# Tuning a nanobody against a DUF1033 family protein

A helix-borne tryptophan sits at the heart of this site on a DUF1033 family protein from an unclassified Sporosarcina. Our starting nanobody gathers several side chains around its ring. Every structure and outcome here is computed, and none comes from an assay.

Target: MYEVVYMKADFEPWWMFEEWREYSVTSKTFTDSQSMQEHLQQLIEEMLPQFDYYEHRKGCFHAFWSDSEKHYCEGCEGDSQIYHGIIVLFNDRPNLS

Starting nanobody: QVQLVESGGGLVQAGGSLRLSCVVSGSFFELPNLGWYRQAPGKQRELVAAINDDGDTHYVDSVKGRFTISKDNAKKTVYLQMNSLKPEDTADYFCNLNDWYNSGENVWGQGTQVTVSS

The predicted pose of the binder on its target:
């Protein structure tokens, strides 16, 4: 079972901190790799023009961000960078390539 | 079996420094995310700092510029250098190994107490 998760957080998707699913915005599951890859490719193509930066790691983590999108932290020393992330899972584990 | 052993806690005056160490045994040291969490009495455990297999670091905003996480792969040890300590940093500090390959399983050490007097 493949899963493509879109998330929004103040950390990159490859950290997978314990609470990472709390930042999930959408998720879609697939039984086959080809359907999953077609969805992933379409999602990446839709997101690339919306953001200034993109980084991909380990075949399964994608991060999109822009310097202008930050979270203001009132009790902190500054703003936190917001990342739009995609995580690809296979059987609840990162789908490493 | 994975074991984490912290050391380096203690009593320090505000503005002082401490260095925490965590020795990891029984696991692949380089691949999991390693980190430090802390828990003050009556509060939930919170992330302080993390380091991954690529050497990237992440810090909670309240410690940025004051704390530095690092690791030594040869000694299988992760460190937290804590500078400019504040009374608000008083907590039990826990070393964490996050094995994200196994559905984000977390292993914890026993903790080491840090007390910052004003």

That tryptophan is the target's W15. Numbering is sequential along each chain, not an antibody scheme. Mutations are always in the binder, and each variant is built on and compared with the template, the best design so far.

## 1. N52L and Y101R

Is this variant a predicted improvement over the template?

Result: No, a large step backward. In the template, CDR2's N52 rests against target W15, and CDR3's Y101 against target L96. The variant has no reliable pose, so its contacts cannot tell us which mutation is responsible.

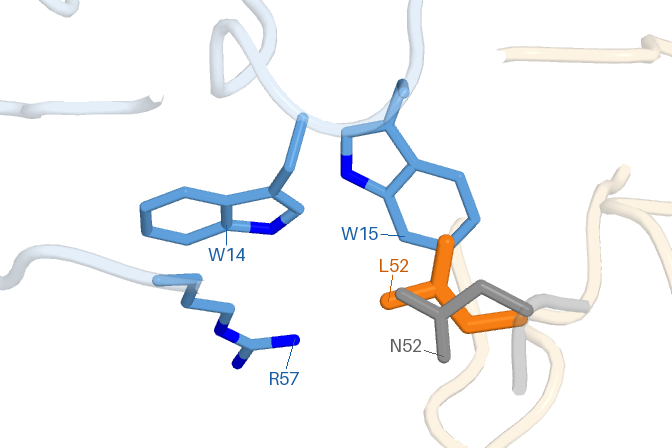
N52L near target W14, W15 and R57, with the old side chain gray, the new one orange and target residues blue. Dashes in these pictures mark polar contacts in a single prediction; the text counts only contacts that most of the models share.

## 2. D53L and S103T

Does this pair give better predicted affinity?

Result: No, about equal. Leucine cannot keep the salt bridge from CDR2's D53 to target K58, and CDR3's position 103 loses its glancing contact with target D92 and R93. That bridge appears dispensable.

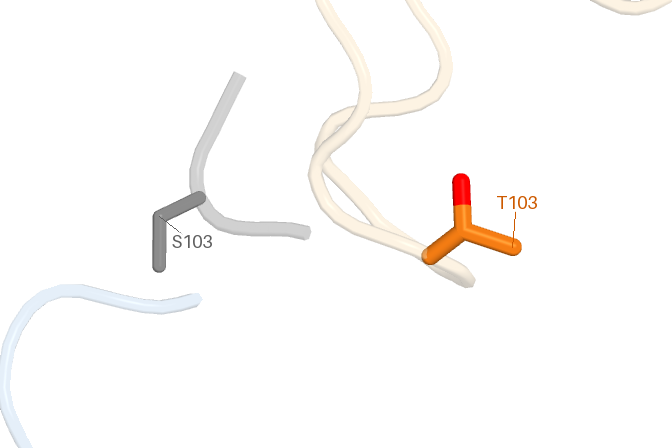
S103T, with the old binder laid onto the new pose and no target residue close enough to draw.

## 3. T57W and W100F

With only these differences, would predicted binding remain the same?

Result: Yes, roughly. CDR2's position 57 grazes target W15 either way. In CDR3, the smaller F100 keeps target F61 and P94 but loses M16, K58 and L96. New contacts from framework Y37 and R45 to target E18 may compensate.

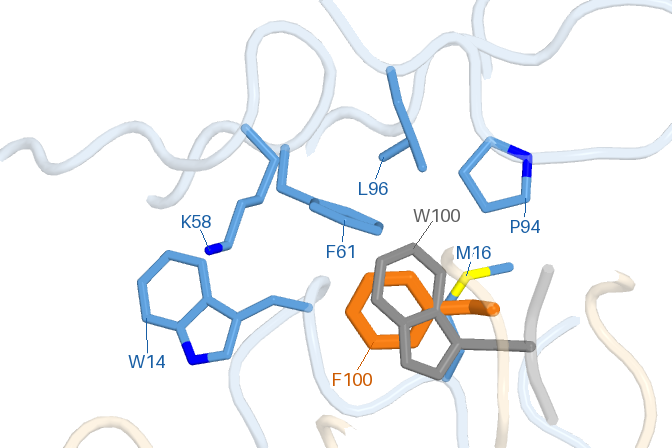
W100F with target W14, M16, K58, F61, P94 and L96.

## 4. N52V, D56Y, W100Y and S103K

Do these leave predicted binding better or worse?

Result: Much worse. The mutations alter N52 and D56, both against target W15, remove D56's salt bridge to target R57, and change W100's broad ring. No dependable pose emerges, and the blame cannot be divided.

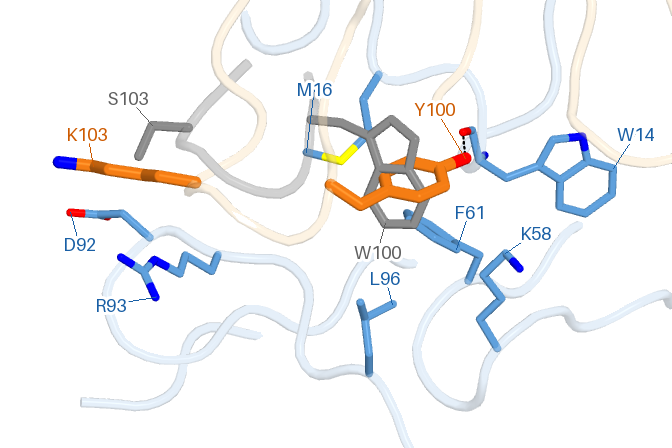
W100Y and S103K with target W14, M16, K58, F61, D92, R93 and L96.

## 5. D54S

Would D54S change predicted binding?

Result: No, essentially not. CDR2's D54 forms salt bridges with target R57 and K58, while serine makes no lasting contact. Exposed charge pairs often add little, because water serves each partner nearly as well, and that may apply here.

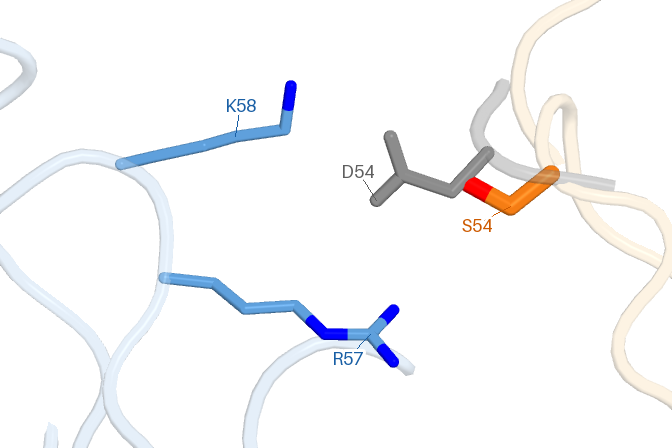
D54S with target R57 and K58.

## 6. D56K, N98T, Y101V and S103N

Do these favor or disfavor complex formation in the model?

Result: Neither. K56 puts a like charge beside target R57, T98 drops a hydrogen bond to target M16's backbone, and V101 leaves target L96. Gains may offset this: N103 engages target R93, and binder Y37 and R45 reach target E18.

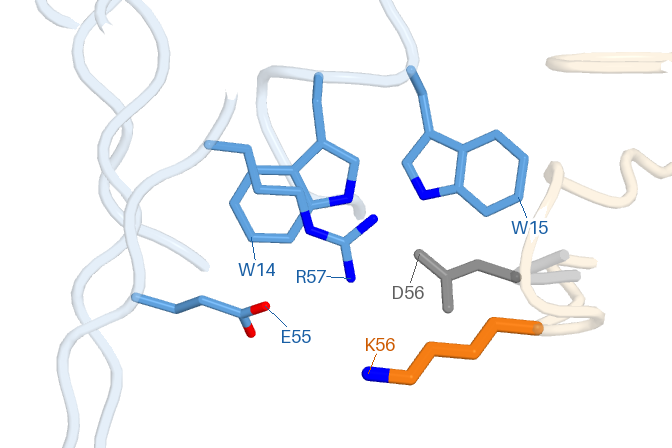
D56K with target W14, W15, E55 and R57.

## 7. A50T and N98Q

Is this variant a predicted improvement?

Result: No, a big setback. CDR2's small A50 fits against target W15 and F17, and CDR3's N98 bonds to target M16's backbone. Both replacements are larger, so crowding is plausible, but the pose is too uncertain to check.

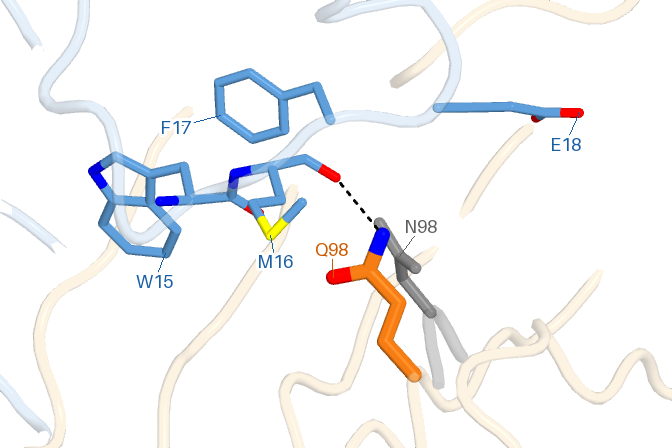
N98Q with target W15, M16, F17 and E18.

## 8. T57L

Does T57L give better predicted affinity?

Result: Yes, better. Leucine is more hydrophobic than threonine, yet both only brush target W15, so the contacts do not explain the gain. T57L joins the template.

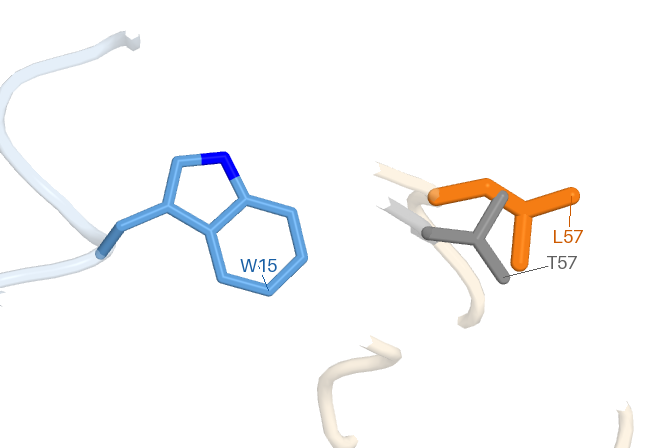
T57L with target W15.

## 9. D56E and S103G

With only these differences, would predicted binding remain the same?

Result: No, it would increase greatly. The longer E56 keeps the salt bridge to target R57 but leaves W15. G103 makes a backbone hydrogen bond to target R93, perhaps helped by glycine's flexibility.

Elsewhere, binder Y37 gains hydrogen bonds to target E18 and E19, while binder D54 and W100 let go of target K58. Neither mutation can claim the credit alone, and both carry forward.

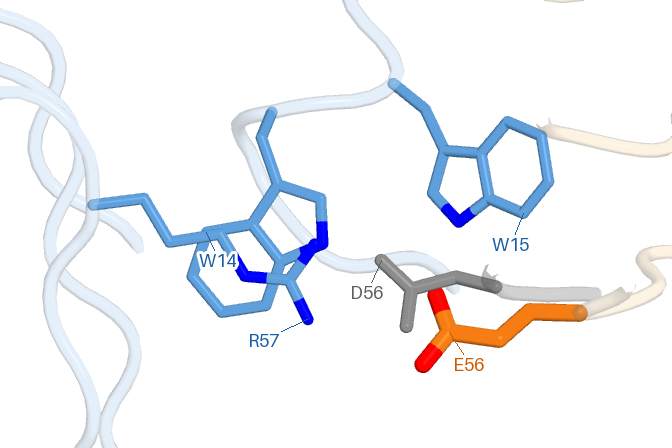
D56E with target W14, W15 and R57.

## 10. N33H, D54G, H58N and Y101R

Do these leave predicted binding better or worse?

Result: Far worse, with no trustworthy pose. In the template, CDR1's N33 bonds to target W15's backbone, and CDR2's H58 lies against target D10, F11, W15 and F17. Y101 now contacts target W14, R57, K58 and F61. Disturbing these supports together may be too much.

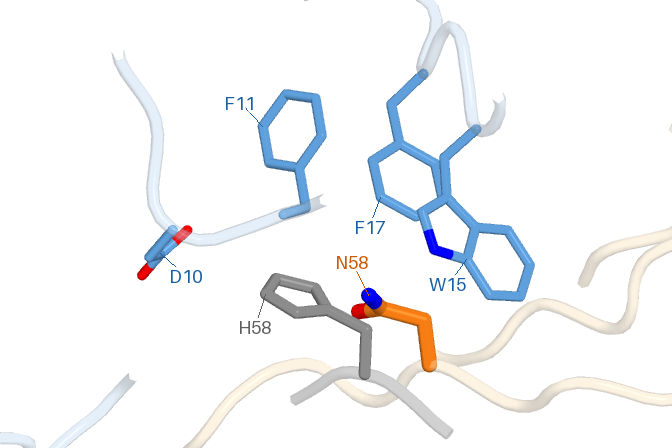
H58N with target D10, F11, W15 and F17.

## 11. P32Y, Y101R, E105K and N106S

Would these change predicted binding?

Result: Yes, it strengthens. R101 gives up tyrosine's packing and only skims target R93 and P94, while Y32 in CDR1 and K105 in CDR3 make no steady contact. S106 packs against target E18, where asparagine made a hydrogen bond. Framework Y37 and D61 add packing on target E19 and S80, respectively.

No single cause stands out, but Y101R is evidently tolerable in this company. All four enter the template.

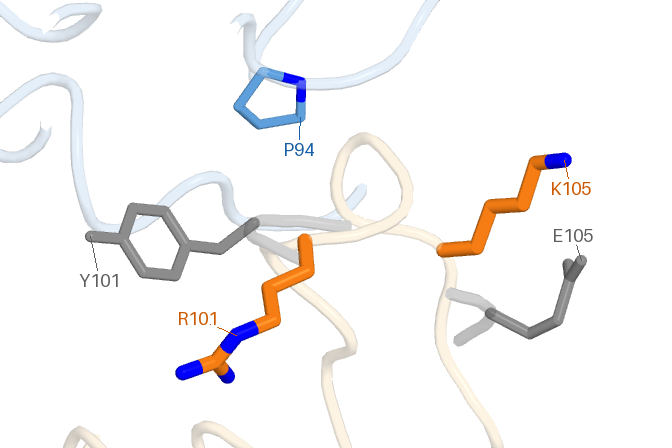
Y101R and E105K near target P94, with the old binder laid onto the new pose.

## 12. I51V, L57Y, N98F and N102E

Do these favor or disfavor complex formation in the model?

Result: They disfavor it. Positions 51 and 57 still just graze target W15. F98 packs on target W15, M16 and F17, and E102 turns a hydrogen bond with target R93 into a salt bridge. However, the bonds from binder N98 and N33 to the target backbone disappear, possibly leaving polar groups unsatisfied.

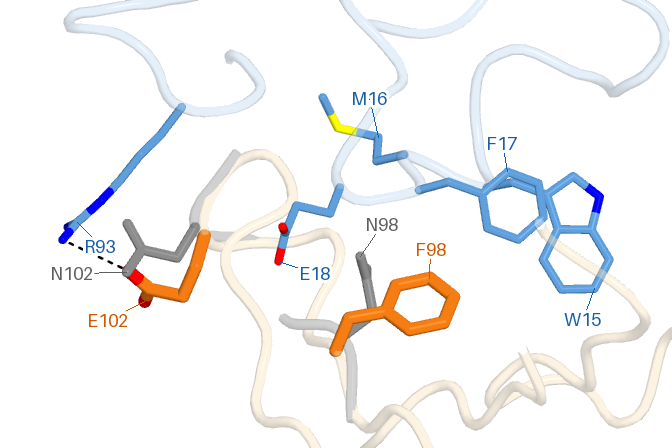
N98F and N102E with target W15, M16, F17, E18 and R93.

## 13. I51V

Is I51V alone a predicted improvement?

Result: No, it is on par. Either side chain at this CDR2 position makes only marginal contact with target W15. The previous variant's decline therefore probably involves its other mutations.

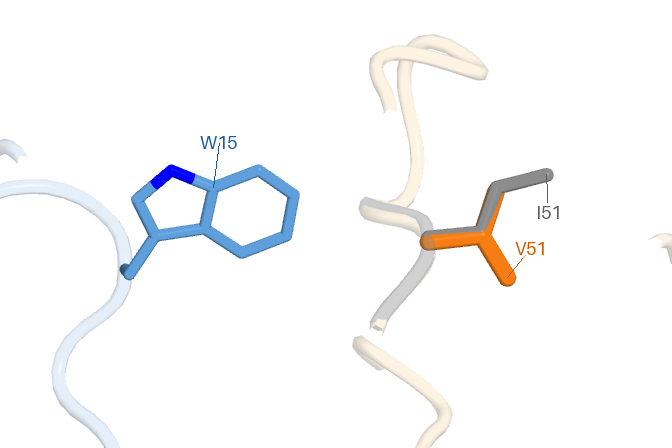
I51V with target W15.

## 14. F28D, N33T, E56D and H58K

Do these give better predicted affinity?

Result: No, about equal. Position 28 stays off the interface, T33 trades a backbone hydrogen bond for packing on target W15, and D56 keeps the bridge to target R57. The binder's new K58 still covers target F11, W15 and F17 and bonds to D10's backbone. Lysine's long hydrocarbon stem can apparently stand in for histidine's ring.

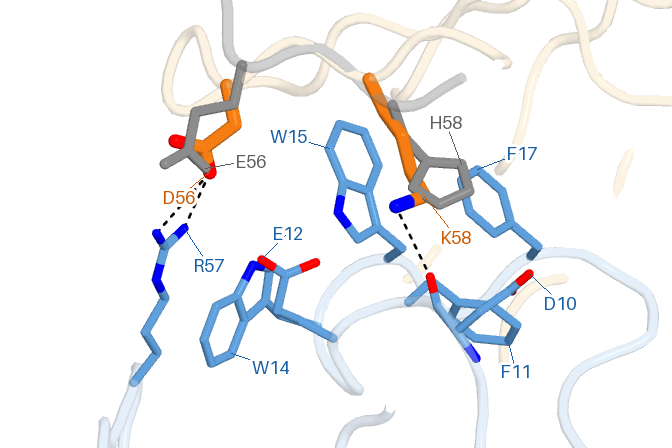
H58K and E56D with target D10, F11, E12, W14, W15, F17 and R57.

## 15. N52T and W100F

With only these differences, would predicted binding remain the same?

Result: No, it would fall sharply, and the model finds no convincing pose. W100F is tolerated in variant 3, though on an earlier template. Suspicion thus falls on replacing N52, which lies against target W15: leucine, valine and threonine there all accompany large losses, although none is tested alone.

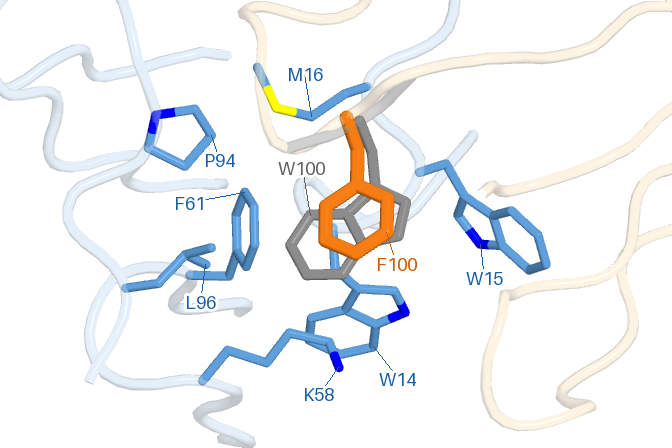
W100F with target W14, W15, M16, K58, F61, P94 and L96.

## 16. N33G

Does N33G leave predicted binding better or worse?

Result: Neither. Glycine loses the hydrogen bond to target W15's backbone, while binder E56 settles against W15 and S106 bonds to target E18. The lost bond seems replaceable, so it is unlikely to explain variant 12 by itself.

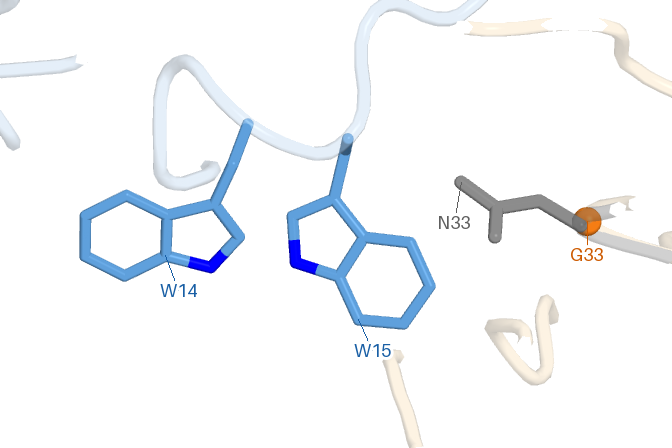
N33G with target W14 and W15.

## 17. S106T

Would S106T change predicted binding?

Result: Yes, it weakens. CDR3's T106 keeps the packing on target E18 and adds a hydrogen bond, but binder Y37 stops packing on target E19. The extra methyl group may nudge the interface out of its better fit.

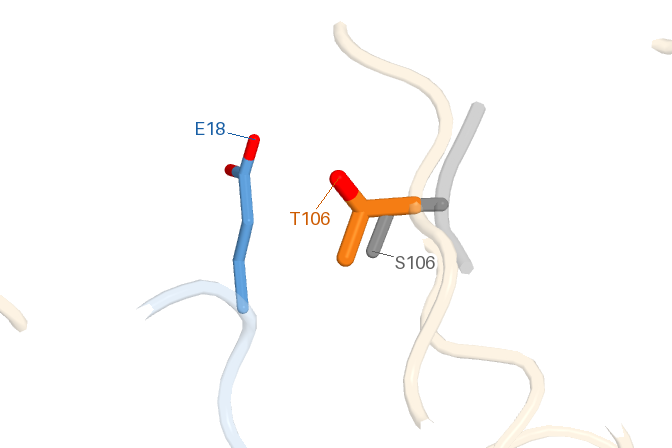
S106T with target E18.

## What this target wants

The best design is variant 11, carrying P32Y, D56E, T57L, Y101R, S103G, E105K and N106S. It is predicted to bind far better than the start, with a confidently modelled interface.

Final nanobody: QVQLVESGGGLVQAGGSLRLSCVVSGSFFELYNLGWYRQAPGKQRELVAAINDDGELHYVDSVKGRFTISKDNAKKTVYLQMNSLKPEDTADYFCNLNDWRNGGKSVWGQGTQVTVSS

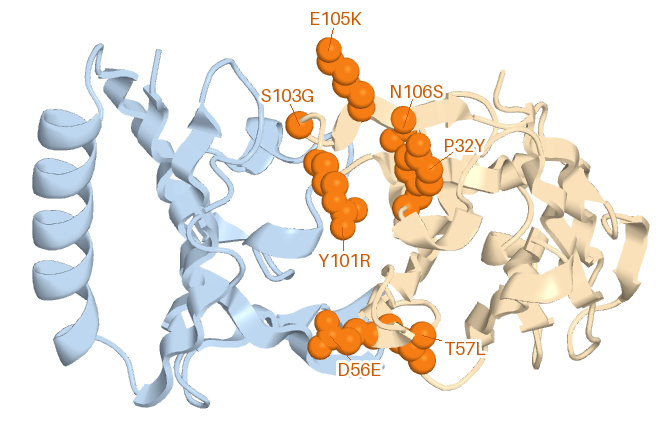
The final complex, target pale blue and binder pale orange, with side chains that differ from the start as orange spheres.

The predictions favor close packing around target F11, W15 and F17, supplied by binder L47, a small A50, N52, and histidine or lysine at 58. They also favor leucine at 57, for unclear reasons.

Around that core, the best design uses an acid at 56 for target R57, and N98 for target M16's backbone. Its large aromatic W100 covers target M16, K58, F61 and L96, while N102 bonds to target R93 and the flexible G103 to target W20. The framework matters too: Y37 meets target E19, W108 meets target E18, and D61 meets target C76 and S80.

The predictions argue against threonine in place of S106. With less certainty, since these changes never come alone, they discourage replacing N52 or enlarging A50 or N98. Salt bridges from binder positions 53 and 54 look optional, and an added contact is no guarantee of better predicted binding.